Interviewer: What is the target, and where is its site?

Designer: It is a tail assembly chaperone from Streptomyces. The site is mostly helical, with hydrophobic side chains among acidic ones. Every structure and outcome here is a computed prediction, not a measurement.

Interviewer: The target sequence is: MAILDFKALLAEAEKAPALELKGLKGETIKLRRFENLPGADFKSVLKYIDIIQSEKVSEEGKIDAMDKCLVAAADKKDGLRDALDKLPMSARNQVFTAWMEEGEAGNS

The starting antibody Fv is: VH: EVQLVQSGAEVKKPGSSVKVSCKASGYLSRLSLIHWVRQAPGQGLEWIGEIFPLLGKKNYNQKFKDRATLTVDKSTSTAYMELSSLRSEDTAVYYCARSRGLVFPNLDDIIWGQGTLVTVSS VL: DIQMTQSPSSVSASVGDRVTITCKASQGISNKLAWYQQKPGKSPKLLIYAVNNLQSGVPSRFSDSGSGTDFTLTISSLQPEDFATYFCQQFYSSPWTFGGGTKVEIK

A model of the two together, with the target as the first chain:
Amino acid sequence: MAILDFKALLAEAEKAPALELKGLKGETIKLRRFENLPGADFKSVLKYIDIIQSEKVSEEGKIDAMDKCLVAAADKKDGLRDALDKLPMSARNQVFTAWMEEGEAGNS
Amino acid sequence: EVQLVQSGAEVKKPGSSVKVSCKASGYLSRLSLIHWVRQAPGQGLEWIGEIFPLLGKKNYNQKFKDRATLTVDKSTSTAYMELSSLRSEDTAVYYCARSRGLVFPNLDDIIWGQGTLVTVSS
Amino acid sequence: DIQMTQSPSSVSASVGDRVTITCKASQGISNKLAWYQQKPGKSPKLLIYAVNNLQSGVPSRFSDSGSGTDFTLTISSLQPEDFATYFCQQFYSSPWTFGGGTKVEIK
């Protein structure tokens, strides 16, 4: 028989982020794996991916939605938002690609 | 490297449905989209739709919206395209293709399946 | 939907000839255009995407140009292995749309 403890499940989810970022002030920002997103953050990601896939949304609107996906995945949302505001689009896309791929080598 | 292997040829009667499979070997990318494209004999290519396998989000060509159903089985890394109410005009080779890039569409690493001939005849 | 008008529908040429294939989009697609080669019984093979981005292994005799609505594929010196059908494709917006194809036949 298995007993599932929500506190233990949350703690375990925090141990294996998809990506760790060094913020502009030297802080560590963790981007959670898709399967480890809190339910509200997962719902946000679904919403923003729908925006990204819409042919009626401008390129700028899609880039904004990309940034919001990253913030939804982050443990330090304000810190990441501030960093993304200062990064060029190419760097922000690189972070999004790395997060979605969870590191090119996958999980060990 | 990723390869897309499709199910075998099918012969169908008008009014029936067909479900073509597309299995990815080594399919690990979360940025992947699976597209379905068909080619009638002697004709050009026609895009049916796409699916984002990670989340199951679909986008259909309006022409096929009422008859096409795109699905994915993440446990087997297999995408499916089902086309209903078949007509002789649906006779074609059906391809799956994998692209990467959600925000910035990118074809530089596109991979095509080998194609599945679907013949619709009485 | 963005309509892609490709011409000619076929061309018969000799080895060594210069072959030019054109594709016109019904609206501006920036540089979001791809060219494919397809041989009988085979899947499409990407040659060039987003203008001037030749795929690895594609011979340098293949080149393209254009932006906006008017695009060309050029084979500078036709070789026997270039017998195939060629398609353009826009990937600017959904749905993806393709040119009608150009069958290149070697005399």

Numbering is sequential along each chain. H: and L: mark heavy- and light-chain residues, and target residues have no prefix. What happens with H:Leu102Val, H:Asp108Val and L:Ser94Thr?

Designer: H:Leu102 grazes Ile52, Phe96 and Met100, L:Ser94 grazes Glu55, and H:Asp108 has no lasting contact. Computed binding goes up, making this the working design. H:Val102 rests against Ile52, while L:Thr94 hydrogen-bonds to Glu55 through backbone and side chain. Those bonds may help, though no mutation is isolated.

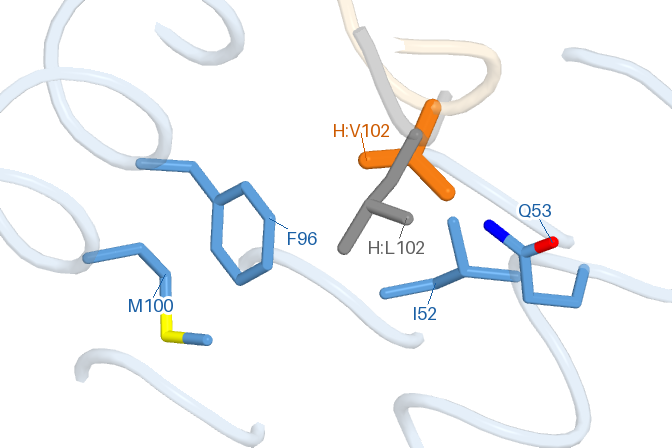
H:Leu102Val near Ile52, Phe96 and Met100, with the old side chain gray, the new orange and target residues blue. Here and below, any dashes link polar atoms that lie close in one sampled model; the description keeps to bonds found in a majority of the models.

Interviewer: What about H:Gly26Asn, H:Tyr27Asn, H:Leu33Ser and H:Lys57His?

Designer: H:Lys57 forms a salt bridge with Asp50. H:Tyr27 brushes Glu104 and Asn107, H:Leu33 brushes Gln53, and H:Gly26 has no stable partner. This design is a poorer predicted binder. Histidine hydrogen-bonds to Asp50 but, being mostly neutral, probably cannot replace lysine's attraction. The other new residues hold no contact.

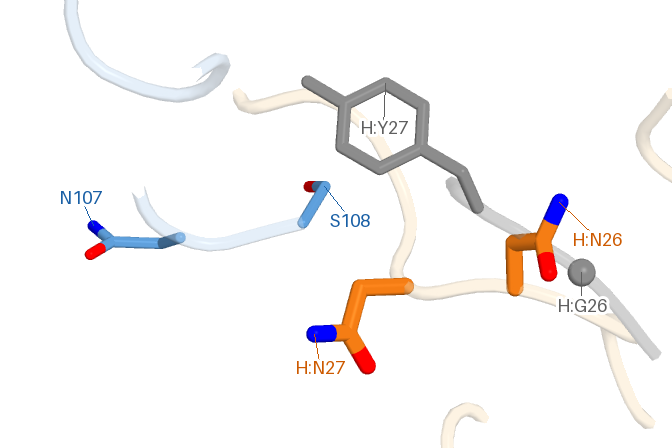
H:Tyr27Asn and H:Gly26Asn near Asn107 and Ser108, with the old binder overlaid on the new pose.

Interviewer: And H:Phe52Trp, H:Phe104Tyr and L:Ser93Thr?

Designer: H:Phe52 lies against Ile49 and Gln53. H:Phe104 meets Ile63 and Met66, its backbone bonding to Asn93, and L:Ser93 skims Glu55. Computed binding drops sharply. The binder cannot be placed reliably, so contacts offer no explanation.

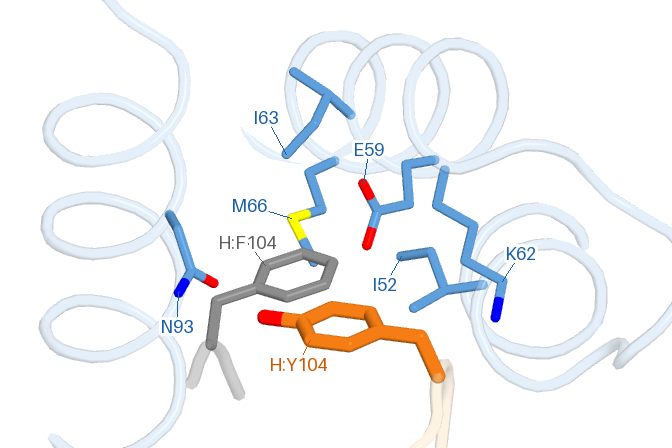
H:Phe104Tyr laid onto the earlier pose, near Ile63, Met66 and Asn93.

Interviewer: How do H:Tyr27His, H:Leu28Tyr, H:Leu31Ile and H:Leu55Asp fare?

Designer: H:Tyr27 and H:Leu28 lightly touch Glu104, H:Leu31 meets Met100, and H:Leu55 covers Leu46, Ile49 and Asp50. The set is predicted to destabilize the complex. H:Ile31 keeps Met100, but H:Asp55 trades hydrophobic packing for a negative charge beside Asp50, a likely source of repulsion.

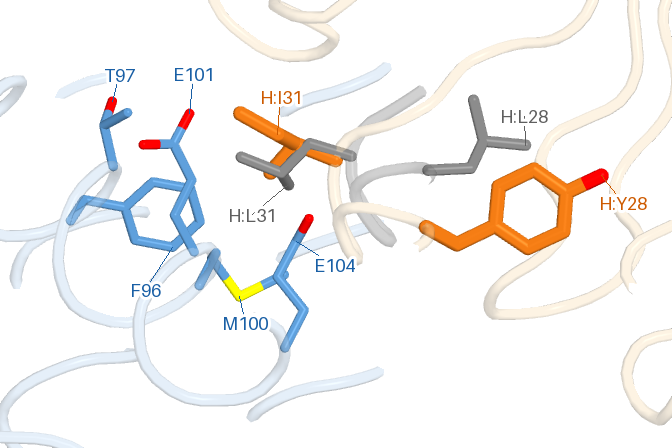
H:Leu31Ile and H:Leu28Tyr near Met100, Glu101 and Glu104.

Interviewer: What of H:Gly101Leu, H:Phe104Gly, L:Lys32Tyr and L:Phe91Tyr?

Designer: H:Phe104 sits against Ile63 and Met66, L:Lys32 pairs with Glu59, and the other two lack steady contacts. Together the mutations are predicted to boost binding, and all enter the working design. H:Leu101 reaches Ile52 and Gln53, and L:Tyr32 hydrogen-bonds to Glu59. H:Val103 gains Met89 and takes over the backbone bond to Asn93. Removing the ring may let CDR-H3 settle differently, but the credit cannot be divided here.

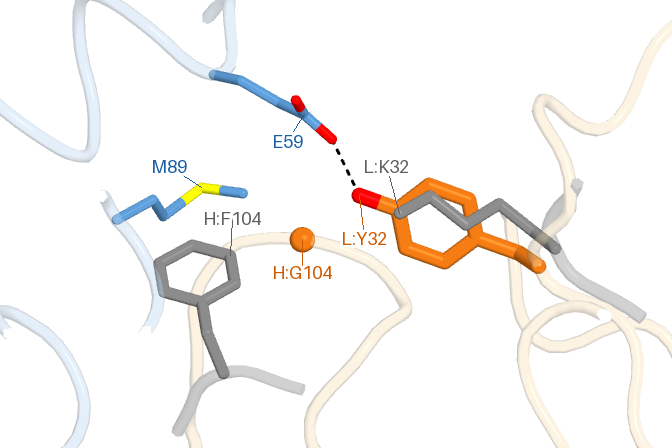
H:Phe104Gly and L:Lys32Tyr near Glu59 and Met89, with the old binder overlaid on the new pose.

Interviewer: What does H:Ser29Gly do alone?

Designer: This CDR-H1 serine leans on Glu101. Computed binding goes up, and the glycine joins the working design. It hardly touches the target itself, but the backbones of H:Arg30 and H:Leu31 now hydrogen-bond to Glu101. Glycine's small size and flexibility probably allow that approach.

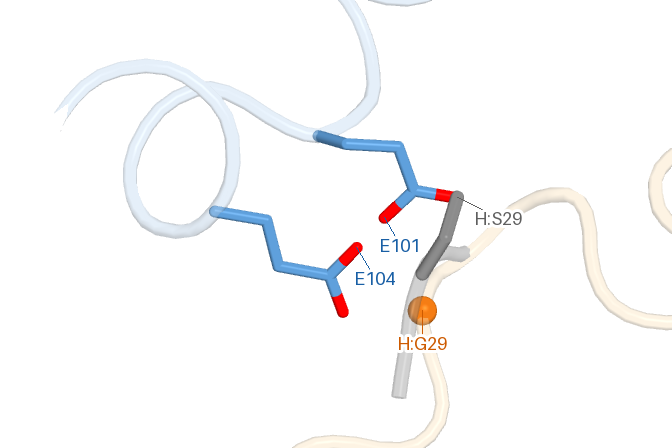
H:Ser29Gly beside Glu101 and Glu104.

Interviewer: And H:Leu31His, H:Leu55Ile and H:Leu101Pro?

Designer: H:Leu31 contacts Phe96, Met100 and Glu101; H:Leu55 covers Leu46, Ile49 and Asp50; H:Leu101 meets Ile52 and Gln53. The result is a much poorer predicted binder. Histidine keeps only Met100, isoleucine loses Leu46, and proline touches Met100 instead. Thinner hydrophobic packing across the heavy-chain loops is a plausible cause.

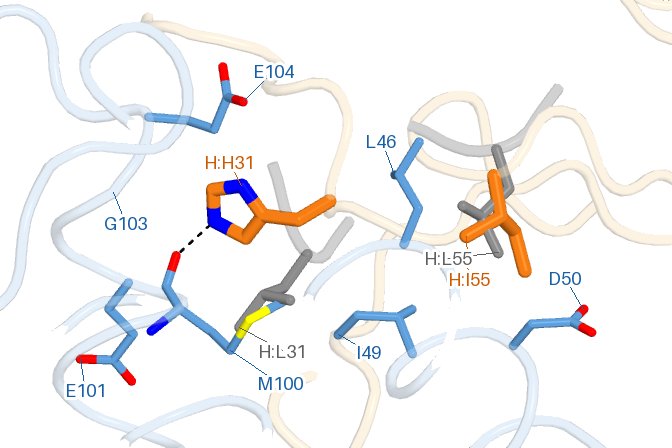
H:Leu31His and H:Leu55Ile near Leu46, Ile49 and Met100, with the old binder overlaid on the new pose.

Interviewer: What follows from H:Arg30Asn, H:Leu55Ile and H:Arg100Gly?

Designer: H:Arg30 forms a salt bridge with Glu35, lies along Phe34 and Met100, and bonds to Met100's backbone. H:Arg100 pairs with Glu101, and H:Leu55 covers the patch around Ile49. Computed binding falls steeply. The pose shifts, both salt bridges vanish, H:Asn30 bonds only to Phe34's backbone, and H:Ile55 keeps only Leu46. Losing H:Arg30's reach and charge probably contributes.

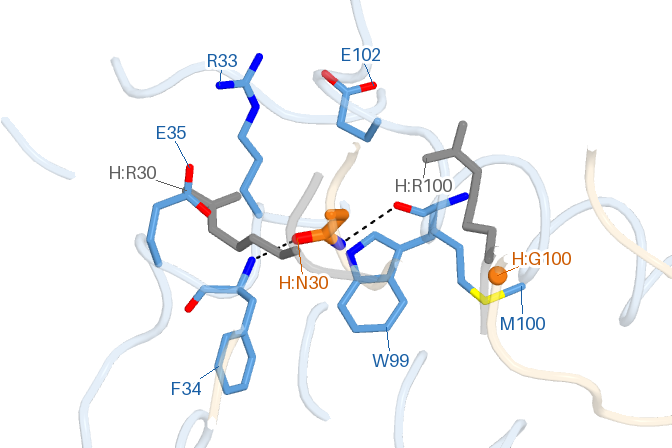
H:Arg30Asn and H:Arg100Gly near Phe34, Glu35 and Met100, with the old binder overlaid on the new pose.

Interviewer: How about H:Gly29Arg, H:Phe52Ser and H:Val103Tyr?

Designer: H:Gly29 skims Glu101 and Glu104, H:Phe52 meets Ile49 and Gln53, and H:Val103 nestles among Lys62, Met66 and Met89. These mutations are predicted to diminish binding greatly. The tyrosine packs widely and hydrogen-bonds to Asp67, but H:Ser52 loses Ile49, and H:Arg30 lets go of Met100 and Glu101. The new contacts apparently cannot offset the losses.

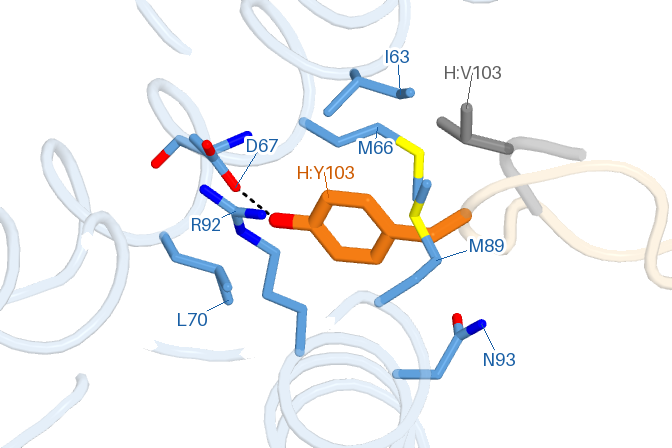
H:Val103Tyr among Ile63, Met66, Asp67 and Met89.

Interviewer: And H:Arg30Tyr, H:Leu55Asn and H:Gly104Leu?

Designer: The arginine holds Phe34, Glu35 and Met100, the leucine covers Leu46 and Ile49, and the glycine grazes Glu59 and Met89. This combination is predicted to destabilize the complex severely. H:Leu104 reaches Ile63 and Met89, but H:Tyr30 offers Glu35 a hydrogen bond in place of a salt bridge, and H:Asn55 scarcely reaches its patch. Both losses may matter.

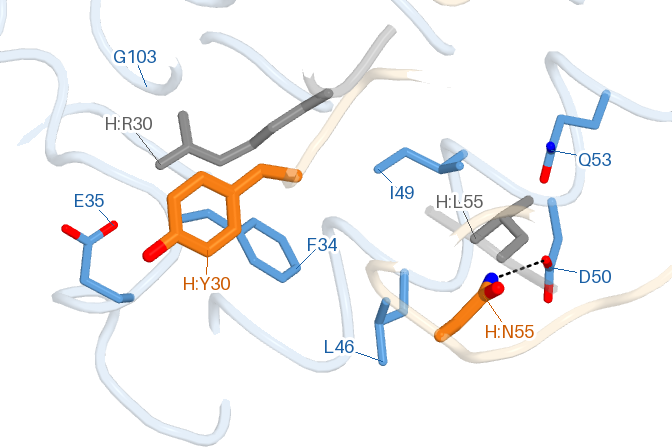
H:Arg30Tyr and H:Leu55Asn near Phe34, Glu35, Leu46 and Asp50.

Interviewer: What about H:Arg100Pro, H:Leu101Ile and L:Tyr32Ile?

Designer: H:Arg100 pairs with Glu101, H:Leu101 meets Ile52 and Gln53, and L:Tyr32 bonds to Glu59. Computed binding goes far down. No dependable pose emerges, so distortion of CDR-H3 by proline is only a guess.

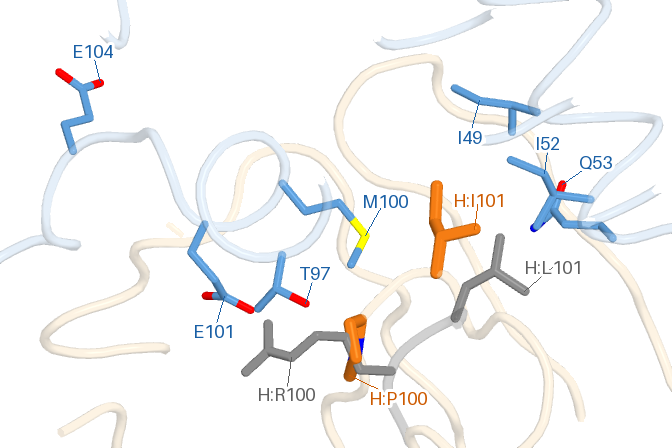
H:Leu101Ile and H:Arg100Pro with Ile52, Gln53 and Glu101.

Interviewer: And H:Leu31Asn, H:Phe52Trp, H:Arg100Leu and H:Leu101Asp?

Designer: The leucines and phenylalanine together cover Ile49, Ile52, Phe96 and Met100, while the arginine pairs with Glu101. This is a far poorer predicted binder. Its placement is too uncertain to read contacts, though polar replacements for the leucines plausibly suit that hydrophobic surface badly.

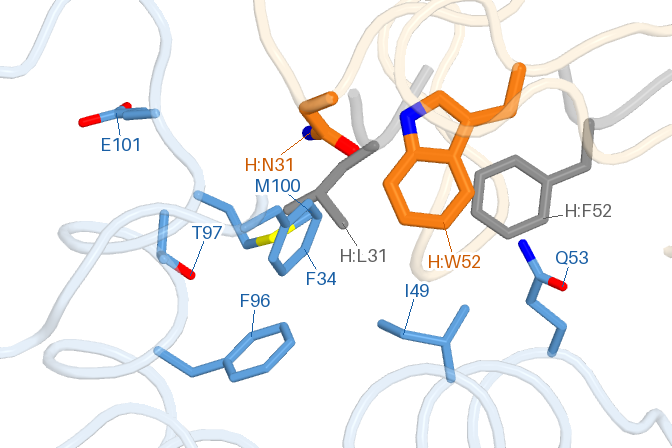
H:Leu31Asn and H:Phe52Trp with Ile49, Gln53, Phe96 and Met100.

Interviewer: What does H:Phe52Tyr do by itself?

Designer: The CDR-H2 ring rests on Ile49 and Gln53. Adding the hydroxyl is predicted to diminish binding. Tyrosine keeps both partners, but H:Arg30 loses its Met100 packing and Glu101 bond, and H:Val102 leaves Asn93. Accommodating the hydroxyl may nudge the other loops.

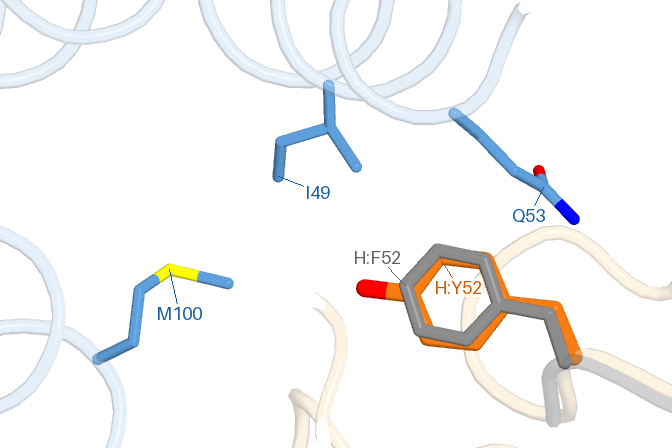
H:Phe52Tyr beside Ile49, Gln53 and Met100.

Interviewer: And H:Arg100Glu?

Designer: This CDR-H3 arginine forms a salt bridge with Glu101. With the charge reversed, computed binding goes down. The new glutamate sits close to Glu101 and probably repels it, and H:Val102 loses Asn93.

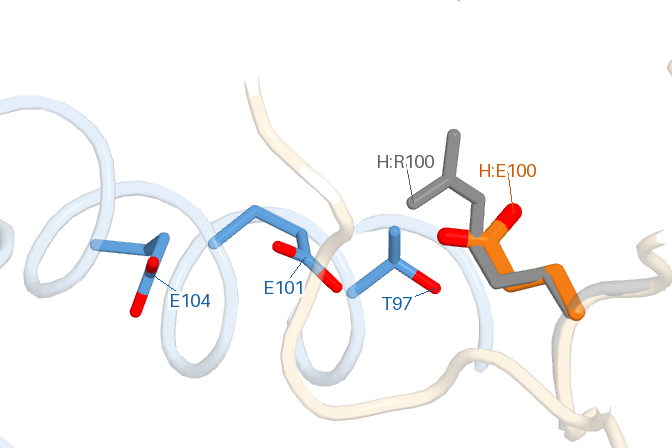
H:Arg100Glu near Thr97, Glu101 and Glu104.

Interviewer: How does H:Leu31Tyr fare?

Designer: The leucine fits against Phe96 and Met100, its backbone bonded to Glu101. Tyrosine makes a poorer predicted binder. It reaches Ile49, Trp99 and Glu104 but gives up Phe96 and Glu101, while H:Arg30 loses Met100 and Glu101. The larger ring seems to displace CDR-H1.

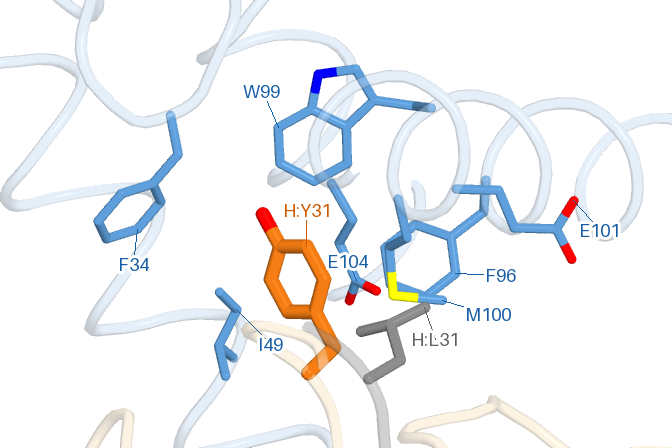
H:Leu31Tyr among Ile49, Phe96, Trp99, Met100 and Glu104.

Interviewer: What of H:Gly29Ser, H:Leu33Val, H:Phe52Met and H:Val103Leu?

Designer: H:Gly29 skims Glu101, H:Leu33 brushes Gln53, H:Phe52 meets Ile49 and Gln53, and H:Val103 touches Lys62, Met66 and Met89. Computed binding drops a long way. Methionine keeps the ring's partners and H:Leu103 adds Ile63 and Arg92. H:Ser29 bonds to Glu101, but the neighboring backbone bonds to it disappear. That fits the earlier preference for glycine, though it may not explain the whole drop.

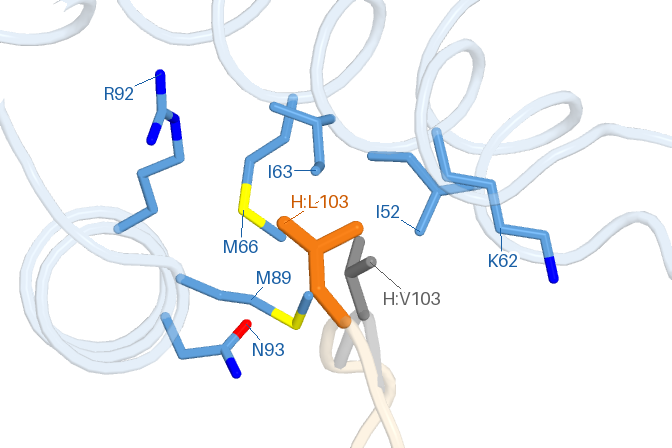
H:Val103Leu among Lys62, Ile63, Met66, Met89 and Arg92.

Interviewer: And H:Gly104Phe?

Designer: The glycine only grazes Glu59 and Met89. Restoring the ring is predicted to destabilize the complex. It presses against Glu59, Ile63 and Met89, but H:Val103 loses Met89, and both H:Val102 and H:Val103 lose Asn93. Bulk here appears to compete with better-placed neighbors.

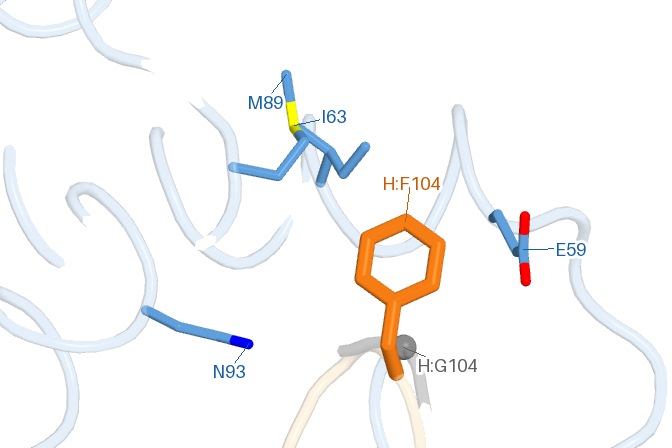
H:Gly104Phe near Glu59, Ile63, Met89 and Asn93.

Interviewer: What happens with H:Ser99Thr, H:Arg100Leu and L:Asn31Ser?

Designer: Only H:Arg100 has a steady partner, Glu101. Computed binding is essentially unchanged, and the working design stays. The salt bridge goes, as do the CDR-H1 backbone bonds to Glu101 and H:Leu55's contact with Leu46. The contacts do not explain this tolerance, but the arginine appears replaceable.

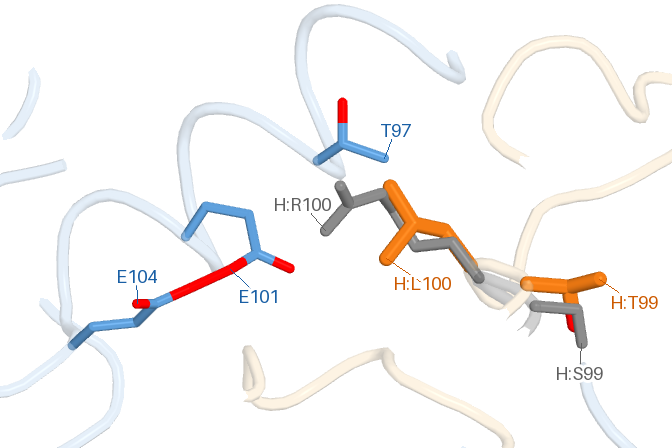
H:Arg100Leu and H:Ser99Thr near Thr97, Glu101 and Glu104.

Interviewer: Which design is best overall?

Designer: The one carrying H:Ser29Gly, H:Gly101Leu, H:Leu102Val, H:Phe104Gly, H:Asp108Val, L:Lys32Tyr, L:Phe91Tyr and L:Ser94Thr. It is a far better predicted binder than the start, with moderate confidence in its modeled interface.

Its sequence is: VH: EVQLVQSGAEVKKPGSSVKVSCKASGYLGRLSLIHWVRQAPGQGLEWIGEIFPLLGKKNYNQKFKDRATLTVDKSTSTAYMELSSLRSEDTAVYYCARSRLVVGPNLVDIIWGQGTLVTVSS VL: DIQMTQSPSSVSASVGDRVTITCKASQGISNYLAWYQQKPGKSPKLLIYAVNNLQSGVPSRFSDSGSGTDFTLTISSLQPEDFATYFCQQYYSTPWTFGGGTKVEIK

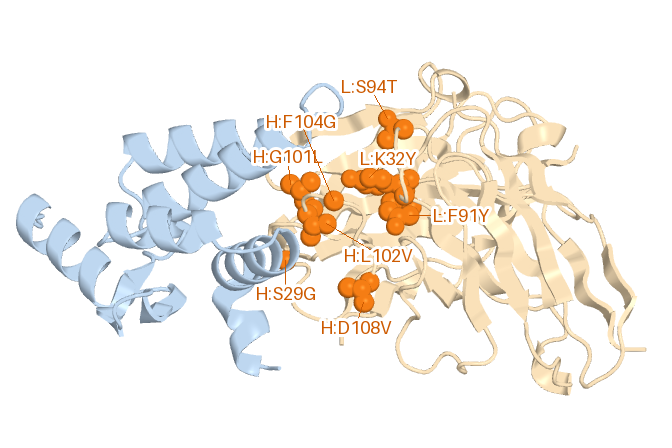
The final complex, with the target pale blue, the binder pale orange and side chains that differ from the start as orange spheres.

Interviewer: So what does this target want from a binder?

Designer: The predictions favor a hydrophobic center: H:Leu31 on Phe96 and Met100; H:Phe52, H:Leu54 and H:Leu55 around Ile49; H:Leu101 on Ile52; and H:Val103 on Met66 and Met89. The surrounding acids take positive charges or hydrogen-bond donors: H:Arg30 for Glu35, H:Lys57 for Asp50, L:Thr94 for Glu55 and L:Tyr32 for Glu59. Most of these assignments rest on modeled contacts and grouped mutations.

Single mutations support H:Gly29 and H:Gly104, which seem to let neighboring backbones reach Glu101 and Asn93. The predictions disfavor acids facing Glu101 or, less certainly, Asp50, polar replacements for the central leucines, and tyrosine in place of H:Leu31 or H:Phe52. They also warn against larger side chains that gain contacts at their neighbors' expense.